Designing an antibody Fv against ribosomal protein bS18

The target is small ribosomal subunit protein bS18: MTYFRKRLSPIKPGEPIDYKDVELLRKFITERGKILPRRITGLTSQQQRALTRSIKRARLLALLPFVNKEG

The starting Fv, with its heavy chain (HC) and light chain (LC) each numbered sequentially, is: VH: QVQLVQSGAEVKKPGASVKVSCKASGYNFTDYLMNWMRQAPGQGLEWMGWIIPEFGSTTYADKFQGRVTFTLDTSISTAYMELSRLRSDDTAVYYCARNADDNPALKYWGQGTLVTVSS VL: DVVMTQSPLSLPVTLGQPASISCRSSQSLLASYGNTNLHWYLQKPGQSPQLLIYLVSNRASGVPDRFSGSGSGTDFTLKISRVEAEDVGVYYCMQILEGRSTFGQGTKLEIK

The two are predicted to dock like this:
């Protein structure tokens, strides 16, 4: 069984997502800083929303990049 | 349309506390950070910290740790800064500011609240 | 904390001439995963600060193109290609590193 099949979530059900956990959050963004879509992350809708909120907060704290499109 | 409206000027004696309010409008209050700064007369800007309305989490600059508390009332989209054990060198204009939509820079600022600490 | 040092602290300029303000950080502002969070603000007399430049070199909305920012690592510069009367005020650089911010001491720009 491969640990790295895209359908397997690295976040267990019910596990909180911490906006300060940069190493975890970094796994869910592209090299350009875009948040990976749910079909790739394999997260539930609730987890995906929590992830998105945490990533957006980490960006505001300068822990993760914004998408570099308009500067 | 984003606005931050702060409470009025205050005069306090040394040893007292002051609580400055910052009422937000024109955006979803829980989607952004709220930062607090101050500026003593004729001096530069000084960052005091931030609060994350969504989580209630705070960070305080070391200089203010133990004397400052950030709180919220999300039902009225209002952030508060309370500074205790006031000294004369706490005389300053206090600002709240919200970050930009797409970067952490402080784009939206309140009008400032003058707090004067004198005997 | 990261110390931000601006120079000069006082900058008298003749109208129409260029101006340059330096900002140096005590630590590199390069982030492992992020952007370089070095921002510039102008505080005009009697007003709240306003954002001029974000992320080193991006002009905020409504900021004239005579303003530009550059730099990397520890050394950053704000330039005004031709100073106008409305540019009078105090300019601040600000850094954000690991969720913590500091401002430079400010540079007061005045017309000679």

All structures and binding outcomes here are computed predictions, not measurements.

1. Q: Is predicted binding gained or reduced with HC N99M and LC E98L? A: Reduced. In the starting design, HC Asn99 in CDR-H3 rests against the target's Leu60, while LC Glu98 in CDR-L3 only grazes its Leu61 and Leu63. Greasier side chains might seem a natural match for these leucines, but the variant has no reliable pose to show why they fall short. Neither substitution is kept.

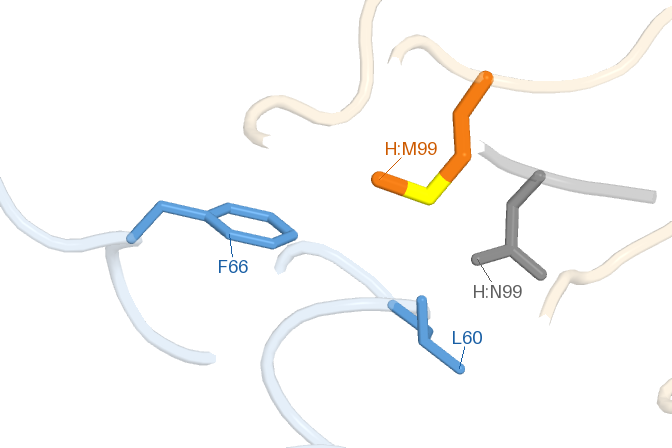
HC N99M with target Leu60 and Phe66, showing the old side chain in gray, the new one in orange and target residues in blue. In every panel, a dashed line is a polar contact in that particular model; the discussion ignores those that don't recur across predictions.

2. Q: Is predicted binding to the target diminished in the HC L33W, HC E54W variant? A: Yes, greatly diminished. HC Leu33 in CDR-H1 nestles against Leu60 and Leu61 on a target helix, and HC Glu54 in CDR-H2 forms salt bridges with target Arg53 and Arg57. The tryptophans remove that negative charge and may crowd the helix, though the variant cannot be placed with confidence. The starting design stays.

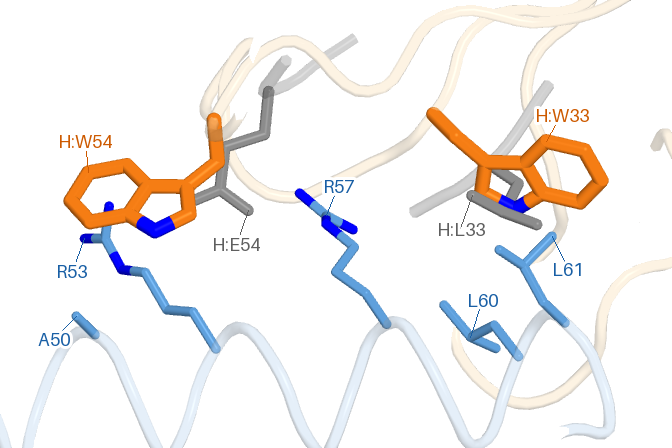
HC L33W and E54W with target Arg53, Arg57, Leu60 and Leu61.

3. Q: Do HC E54K and LC Y54F hurt or help predicted binding? A: They hurt badly. LC Tyr54 is a framework residue with no stable target contact, so suspicion falls on HC Lys54, which puts a positive charge where glutamate paired with two target arginines. Repulsion is a reasonable inference, without a dependable pose to confirm it. Both are dropped.

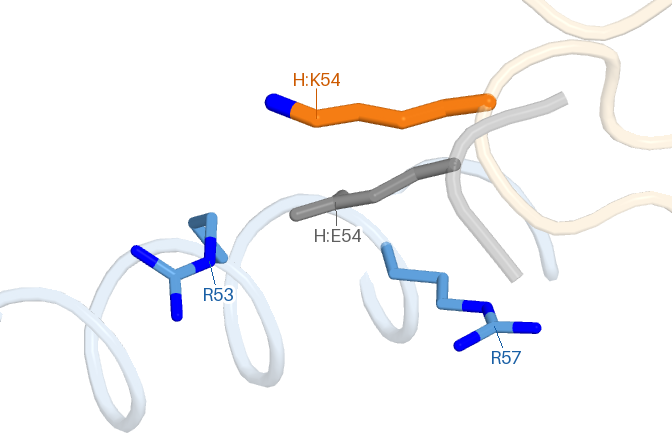
HC E54K with target Arg53 and Arg57.

4. Q: Is modelled binding gained or reduced with HC W50F and HC E54N? A: Reduced. HC Trp50 in CDR-H2 lies against target Leu61, and phenylalanine offers less surface to cover it. Asparagine at HC 54 stays polar but cannot form salt bridges. Either loss could matter, and the variant's placement is uncertain. The pair is set aside.

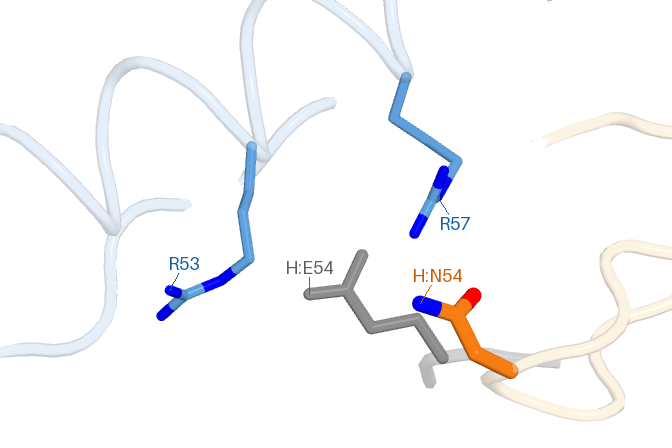
HC E54N with target Arg53 and Arg57.

5. Q: Is binding expected to diminish in the LC N35Y, LC A60L variant? A: Yes, it is. LC Asn35 in CDR-L1 touches target Pro65 and hydrogen bonds to the backbone of Phe66, whereas LC Ala60 in CDR-L2 makes no lasting contact. Tyrosine is probably too long to reproduce that bond, but no trustworthy pose emerges. Neither change carries forward.

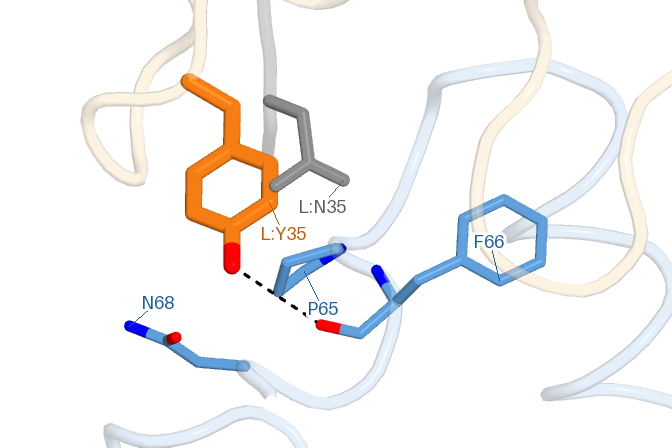
LC N35Y with target Pro65, Phe66 and Asn68.

6. Q: Do HC D31E and HC N103G hurt or help computed binding? A: They hurt. HC Asp31 in CDR-H1 bonds to target Arg57 through its backbone, which glutamate could also do, and HC Asn103 in CDR-H3 merely brushes target Leu60 and Phe66. These contacts do not explain the decline, and the new geometry is uncertain. Both are discarded.

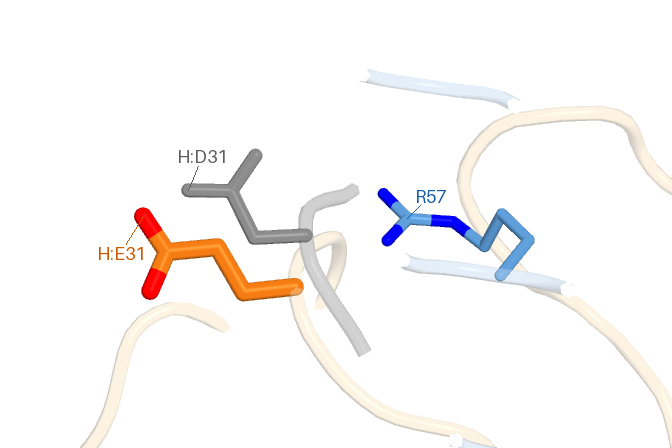
HC D31E with target Arg57.

7. Q: Is predicted binding gained or reduced with HC I52T and HC N103P? A: Sharply reduced. HC Ile52 in CDR-H2 leans on target Tyr19, and the smaller, more polar threonine may cover that ring poorly. Proline could also distort CDR-H3 by restricting its backbone. With no convincing pose, both remain guesses, and the starting design stands.

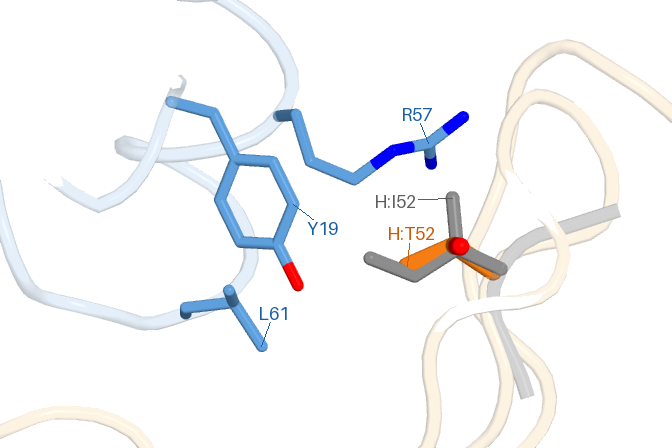
HC I52T with target Tyr19, Arg57 and Leu61.

8. Q: Is modelled binding diminished in the HC L33Y, LC N58S variant? A: Yes, severely. LC Asn58 in CDR-L2 has no consistent contact, making HC 33 the likelier cause. As in round 2, an aromatic ring replaces the leucine that meets target Leu60 and Leu61, and the complex becomes uncertain. Space there may be tight. Neither substitution is retained.

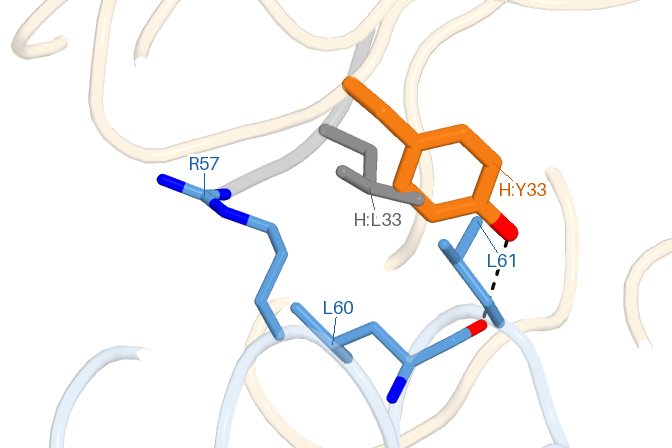
HC L33Y with target Arg57, Leu60 and Leu61.

9. Q: Do HC S57R and HC P104M hurt or help predicted binding? A: They hurt a great deal. HC Ser57 in CDR-H2 hydrogen bonds to target Tyr19, and HC Pro104 in CDR-H3 sits against target Leu60 and Phe66. Both compact residues give way to long, flexible ones that may not fit, although no firm pose is available to check. The pair is dropped.

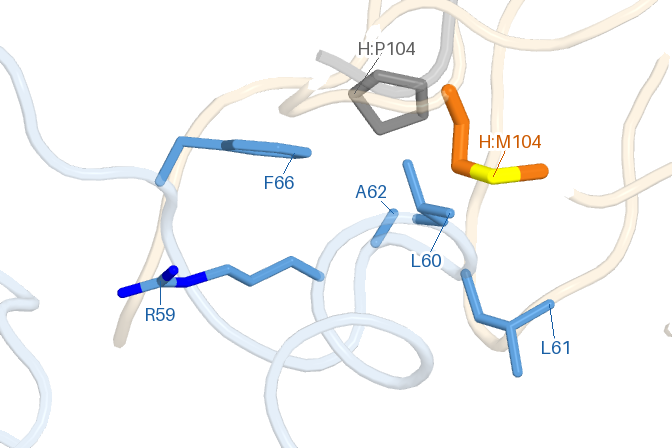
HC P104M, with the variant laid onto the earlier design's pose, beside target Arg59, Leu60, Ala62 and Phe66.

10. Q: Is computed binding gained or reduced with HC Y32V and HC L33Y? A: Greatly reduced. HC Tyr32 in CDR-H1 only skims target Arg57 and Leu60, while its neighbour Leu33 engages the target's leucine pair. The variant has no clear placement and is discarded. Three large losses now share an aromatic at HC 33, suggesting a size limit, though each includes a second substitution.

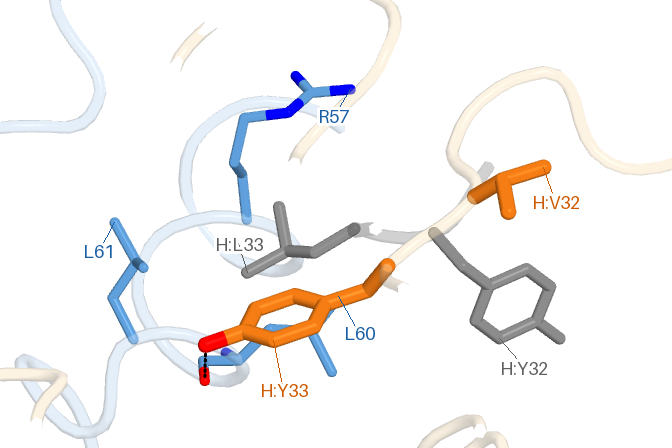
HC L33Y and Y32V with target Arg57, Leu60 and Leu61.

11. Q: Is predicted binding diminished in the HC F55I, HC P104A variant? A: No; it is greatly enhanced. In CDR-H2, HC Phe55 lies against target Tyr19, while its replacement, isoleucine, reaches both Tyr19 and Arg57. HC Ala104 keeps proline's contact with target Leu60 but gives up Phe66, and the backbone hydrogen bonds from HC Thr30 and Asp31 to Arg57 disappear. A branched aliphatic side chain may fit better between the tyrosine and arginine, and alanine may relax CDR-H3, but this round cannot divide the credit. Both enter the best design so far.

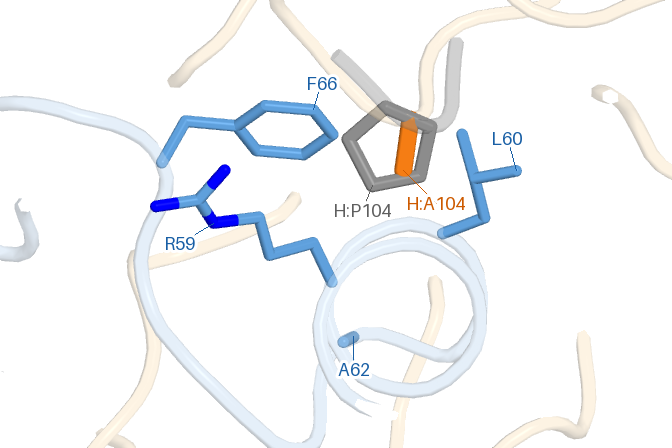
HC P104A with target Arg59, Leu60, Ala62 and Phe66.

12. Q: Do HC P53L and HC E54D hurt or help modelled binding? A: They help. Going into this round, HC Pro53 and Glu54 in CDR-H2 make only glancing contact with target Arg57. The shorter Asp54 forms a salt bridge with it, while Leu53 has no persistent contact. Elsewhere, LC Tyr33 gains packing and a hydrogen bond at target Ala62 but leaves Arg26, and HC Ala104 loses target Leu60. Better placement of the charge, perhaps aided by a reshaped loop, could explain the gain. Both substitutions join the best design so far.

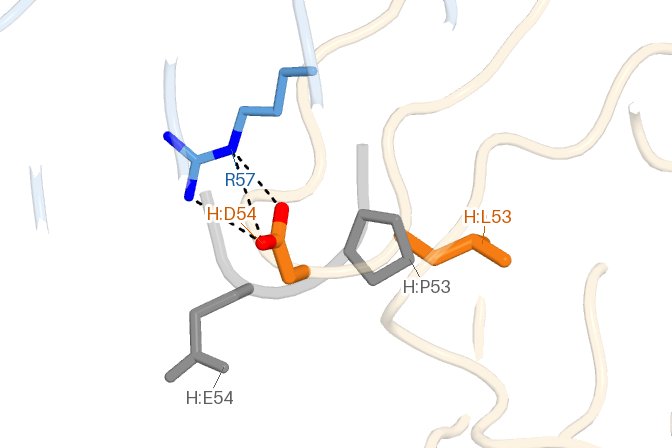
HC E54D and P53L with target Arg57.

13. Q: Is predicted binding gained or reduced with HC N103G and LC N35Y? A: Reduced. HC 103 grazes target Phe66 as either asparagine or glycine, and tyrosine at LC 35 turns a faint touch on target Pro65 into fuller packing. The contacts therefore offer no explanation, although glycine might loosen CDR-H3. Neither is kept.

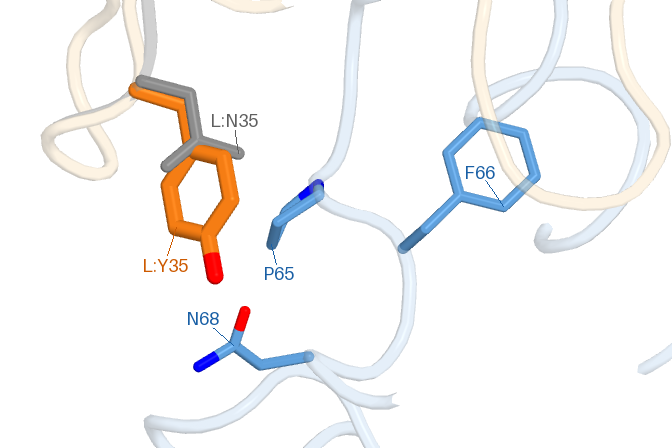
LC N35Y with target Pro65, Phe66 and Asn68.

14. Q: Is computed binding diminished in the HC W50Y, LC Y33V variant? A: No, it is about the same. HC Tyr50 meets target Leu61 just as tryptophan does. In CDR-L1, LC Tyr33 lies along target residues Ala62 to Pro65 and bonds to the Ala62 backbone; valine keeps only Leu64 and Pro65 but adds Arg26. LC Asn35 settles against Pro65, while HC Ser57 loses its bond to target Tyr19. Gains and losses may cancel, and the best design so far is unchanged.

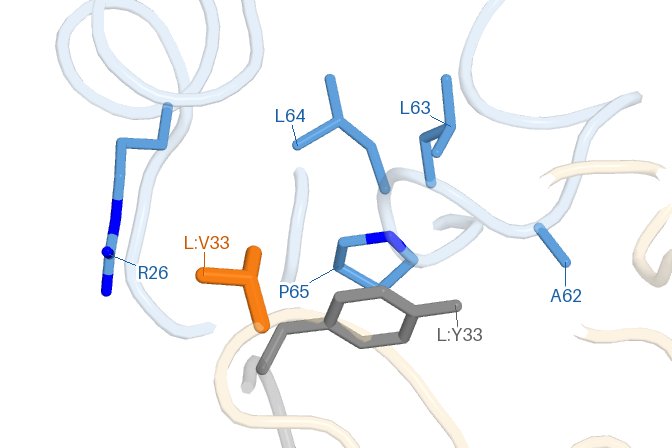
LC Y33V with target Arg26 and Ala62 through Pro65.

15. Q: Do HC D54E and HC I55F hurt or help predicted binding? A: They hurt badly. Both restore starting residues. HC Glu54 bridges to target Arg53 as well as Arg57, but HC Phe55 touches Arg57 without reaching target Tyr19, and HC Ser57 loses its hydrogen bond to that tyrosine. An extra salt bridge apparently cannot make up for a poorer fit around Tyr19. Asp54 and Ile55 stay.

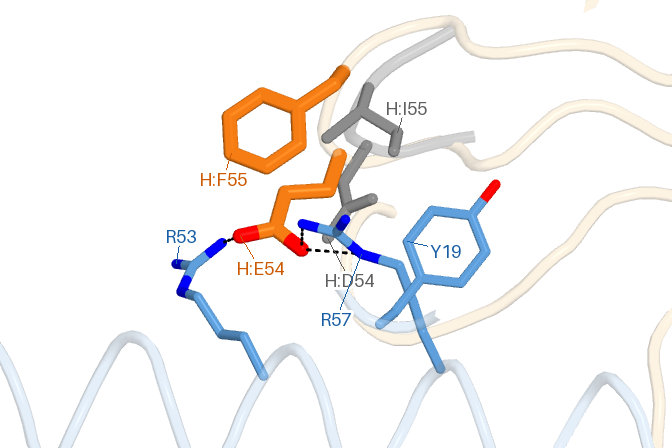
HC D54E and I55F with target Tyr19, Arg53 and Arg57.

16. Q: Is modelled binding gained or reduced with HC D31P and LC S32L? A: Reduced. HC Asp31 hardly reaches target Leu60, whereas proline presses against target Arg53, Lys56 and Arg57, and HC Ala104 regains Leu60. In CDR-L1, however, leucine gives up the hydrogen bond from LC Ser32 to target Arg26 and finds no steady partner. LC Tyr33 also trades target Ala62 and Leu63 for Val22 and a bond to Glu23. The light chain's losses may outweigh the new packing. Both substitutions are dropped.

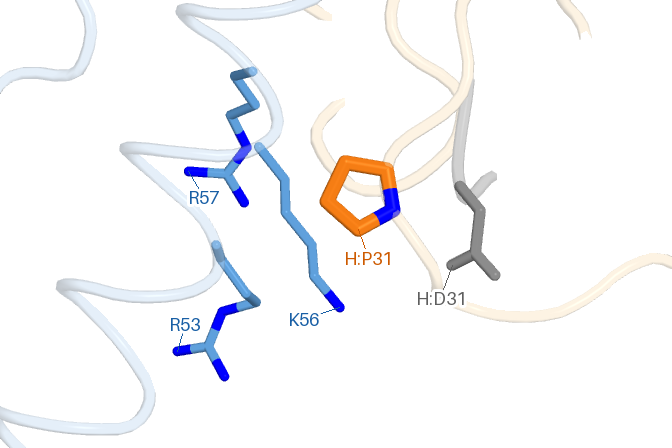
HC D31P with target Arg53, Lys56 and Arg57.

17. Q: Is predicted binding diminished in the HC I52E, LC E98Y variant? A: Yes, drastically. HC Ile52 now lies against both Tyr19 and Arg57 of the target, while LC Glu98 remains at the fringe of its Leu61 and Leu63. An acid near arginine sounds attractive, but burying a charge in place of isoleucine is probably costly. No reliable pose tests that idea, and neither change is adopted.

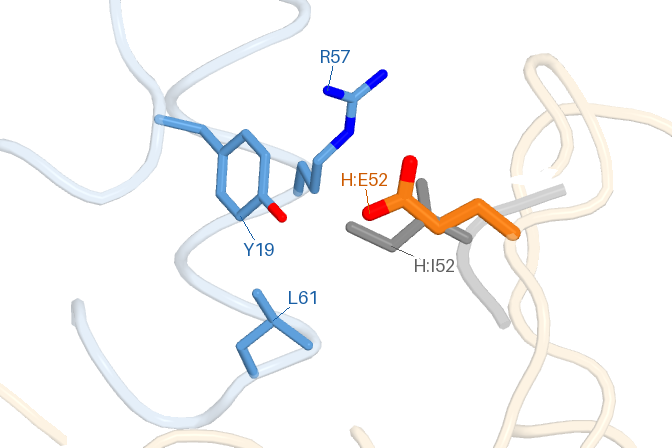
HC I52E with target Tyr19, Arg57 and Leu61.

18. Q: Do HC I55F and HC N103G hurt or help computed binding? A: They hurt a great deal. HC Phe55 keeps isoleucine's contacts with target Tyr19 and Arg57, HC Gly103 still brushes target Phe66, and LC Asn35 gains packing against target Pro65, so the contacts do not account for the loss. N103G accompanies more moderate declines in rounds 6 and 13, while I55F accompanies a large one in round 15. This hints, without proving it, that shape at HC 55 matters. Neither is kept.

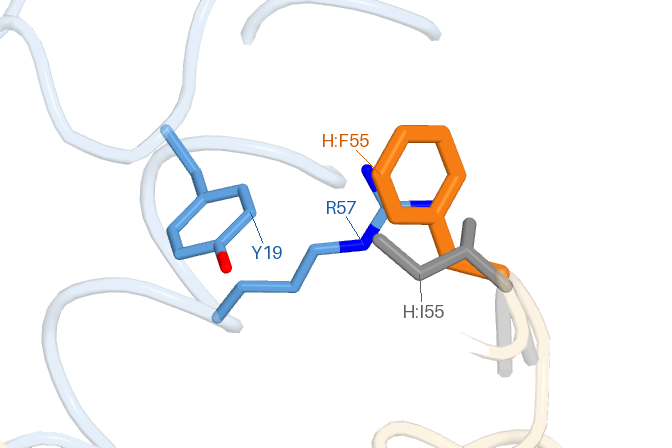
HC I55F with target Tyr19 and Arg57.

The best design overall comes from round 12 and carries HC P53L, E54D, F55I and P104A. It is predicted to bind far better than the starting design, with moderate confidence in its modelled interface.

Its sequence is: VH: QVQLVQSGAEVKKPGASVKVSCKASGYNFTDYLMNWMRQAPGQGLEWMGWIILDIGSTTYADKFQGRVTFTLDTSISTAYMELSRLRSDDTAVYYCARNADDNAALKYWGQGTLVTVSS VL: DVVMTQSPLSLPVTLGQPASISCRSSQSLLASYGNTNLHWYLQKPGQSPQLLIYLVSNRASGVPDRFSGSGSGTDFTLKISRVEAEDVGVYYCMQILEGRSTFGQGTKLEIK

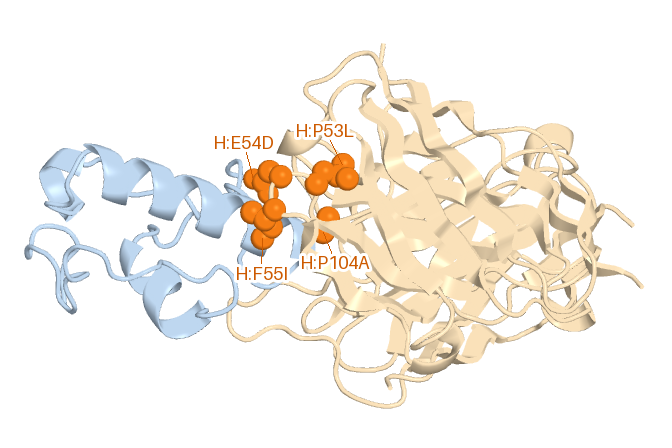
The whole final complex, with the target in pale blue, the binder in pale orange and side chains that differ from the start as orange spheres.

So what does bS18 want from a binder? Around target Tyr19 and Arg57, the predictions favor a closely fitted CDR-H2: branched hydrophobic isoleucines at HC 52 and 55, a short acid at HC 54 to pair with the arginine, and a small hydrogen bonding residue at HC 57. For target Leu60 and Leu61, they favor leucine at HC 33, asparagine at HC 99 and an aromatic at HC 50, where tyrosine appears tolerable in place of tryptophan. A small residue seems to suit HC 104, even without a direct contact.

On the light chain, the favored design holds the target's loop from Ala62 to Pro65 with LC Tyr33, supported at Ala62 by LC Asn37 and Ile96. LC Ser32 hydrogen bonds to target Arg26, and LC Gly99 pairs backbone to backbone with target Leu61. LC 33 appears to have some latitude, since a variant with valine there does about as well.

Because every substitution comes in a pair, the warnings are inferences. The predictions disfavor aromatics at HC 33, phenylalanine at HC 55, polar or charged residues at HC 52, loss of the acid at HC 54, glycine or proline at HC 103, and tyrosine at LC 35. On this surface, they favor compact side chains and a well placed charge over added bulk.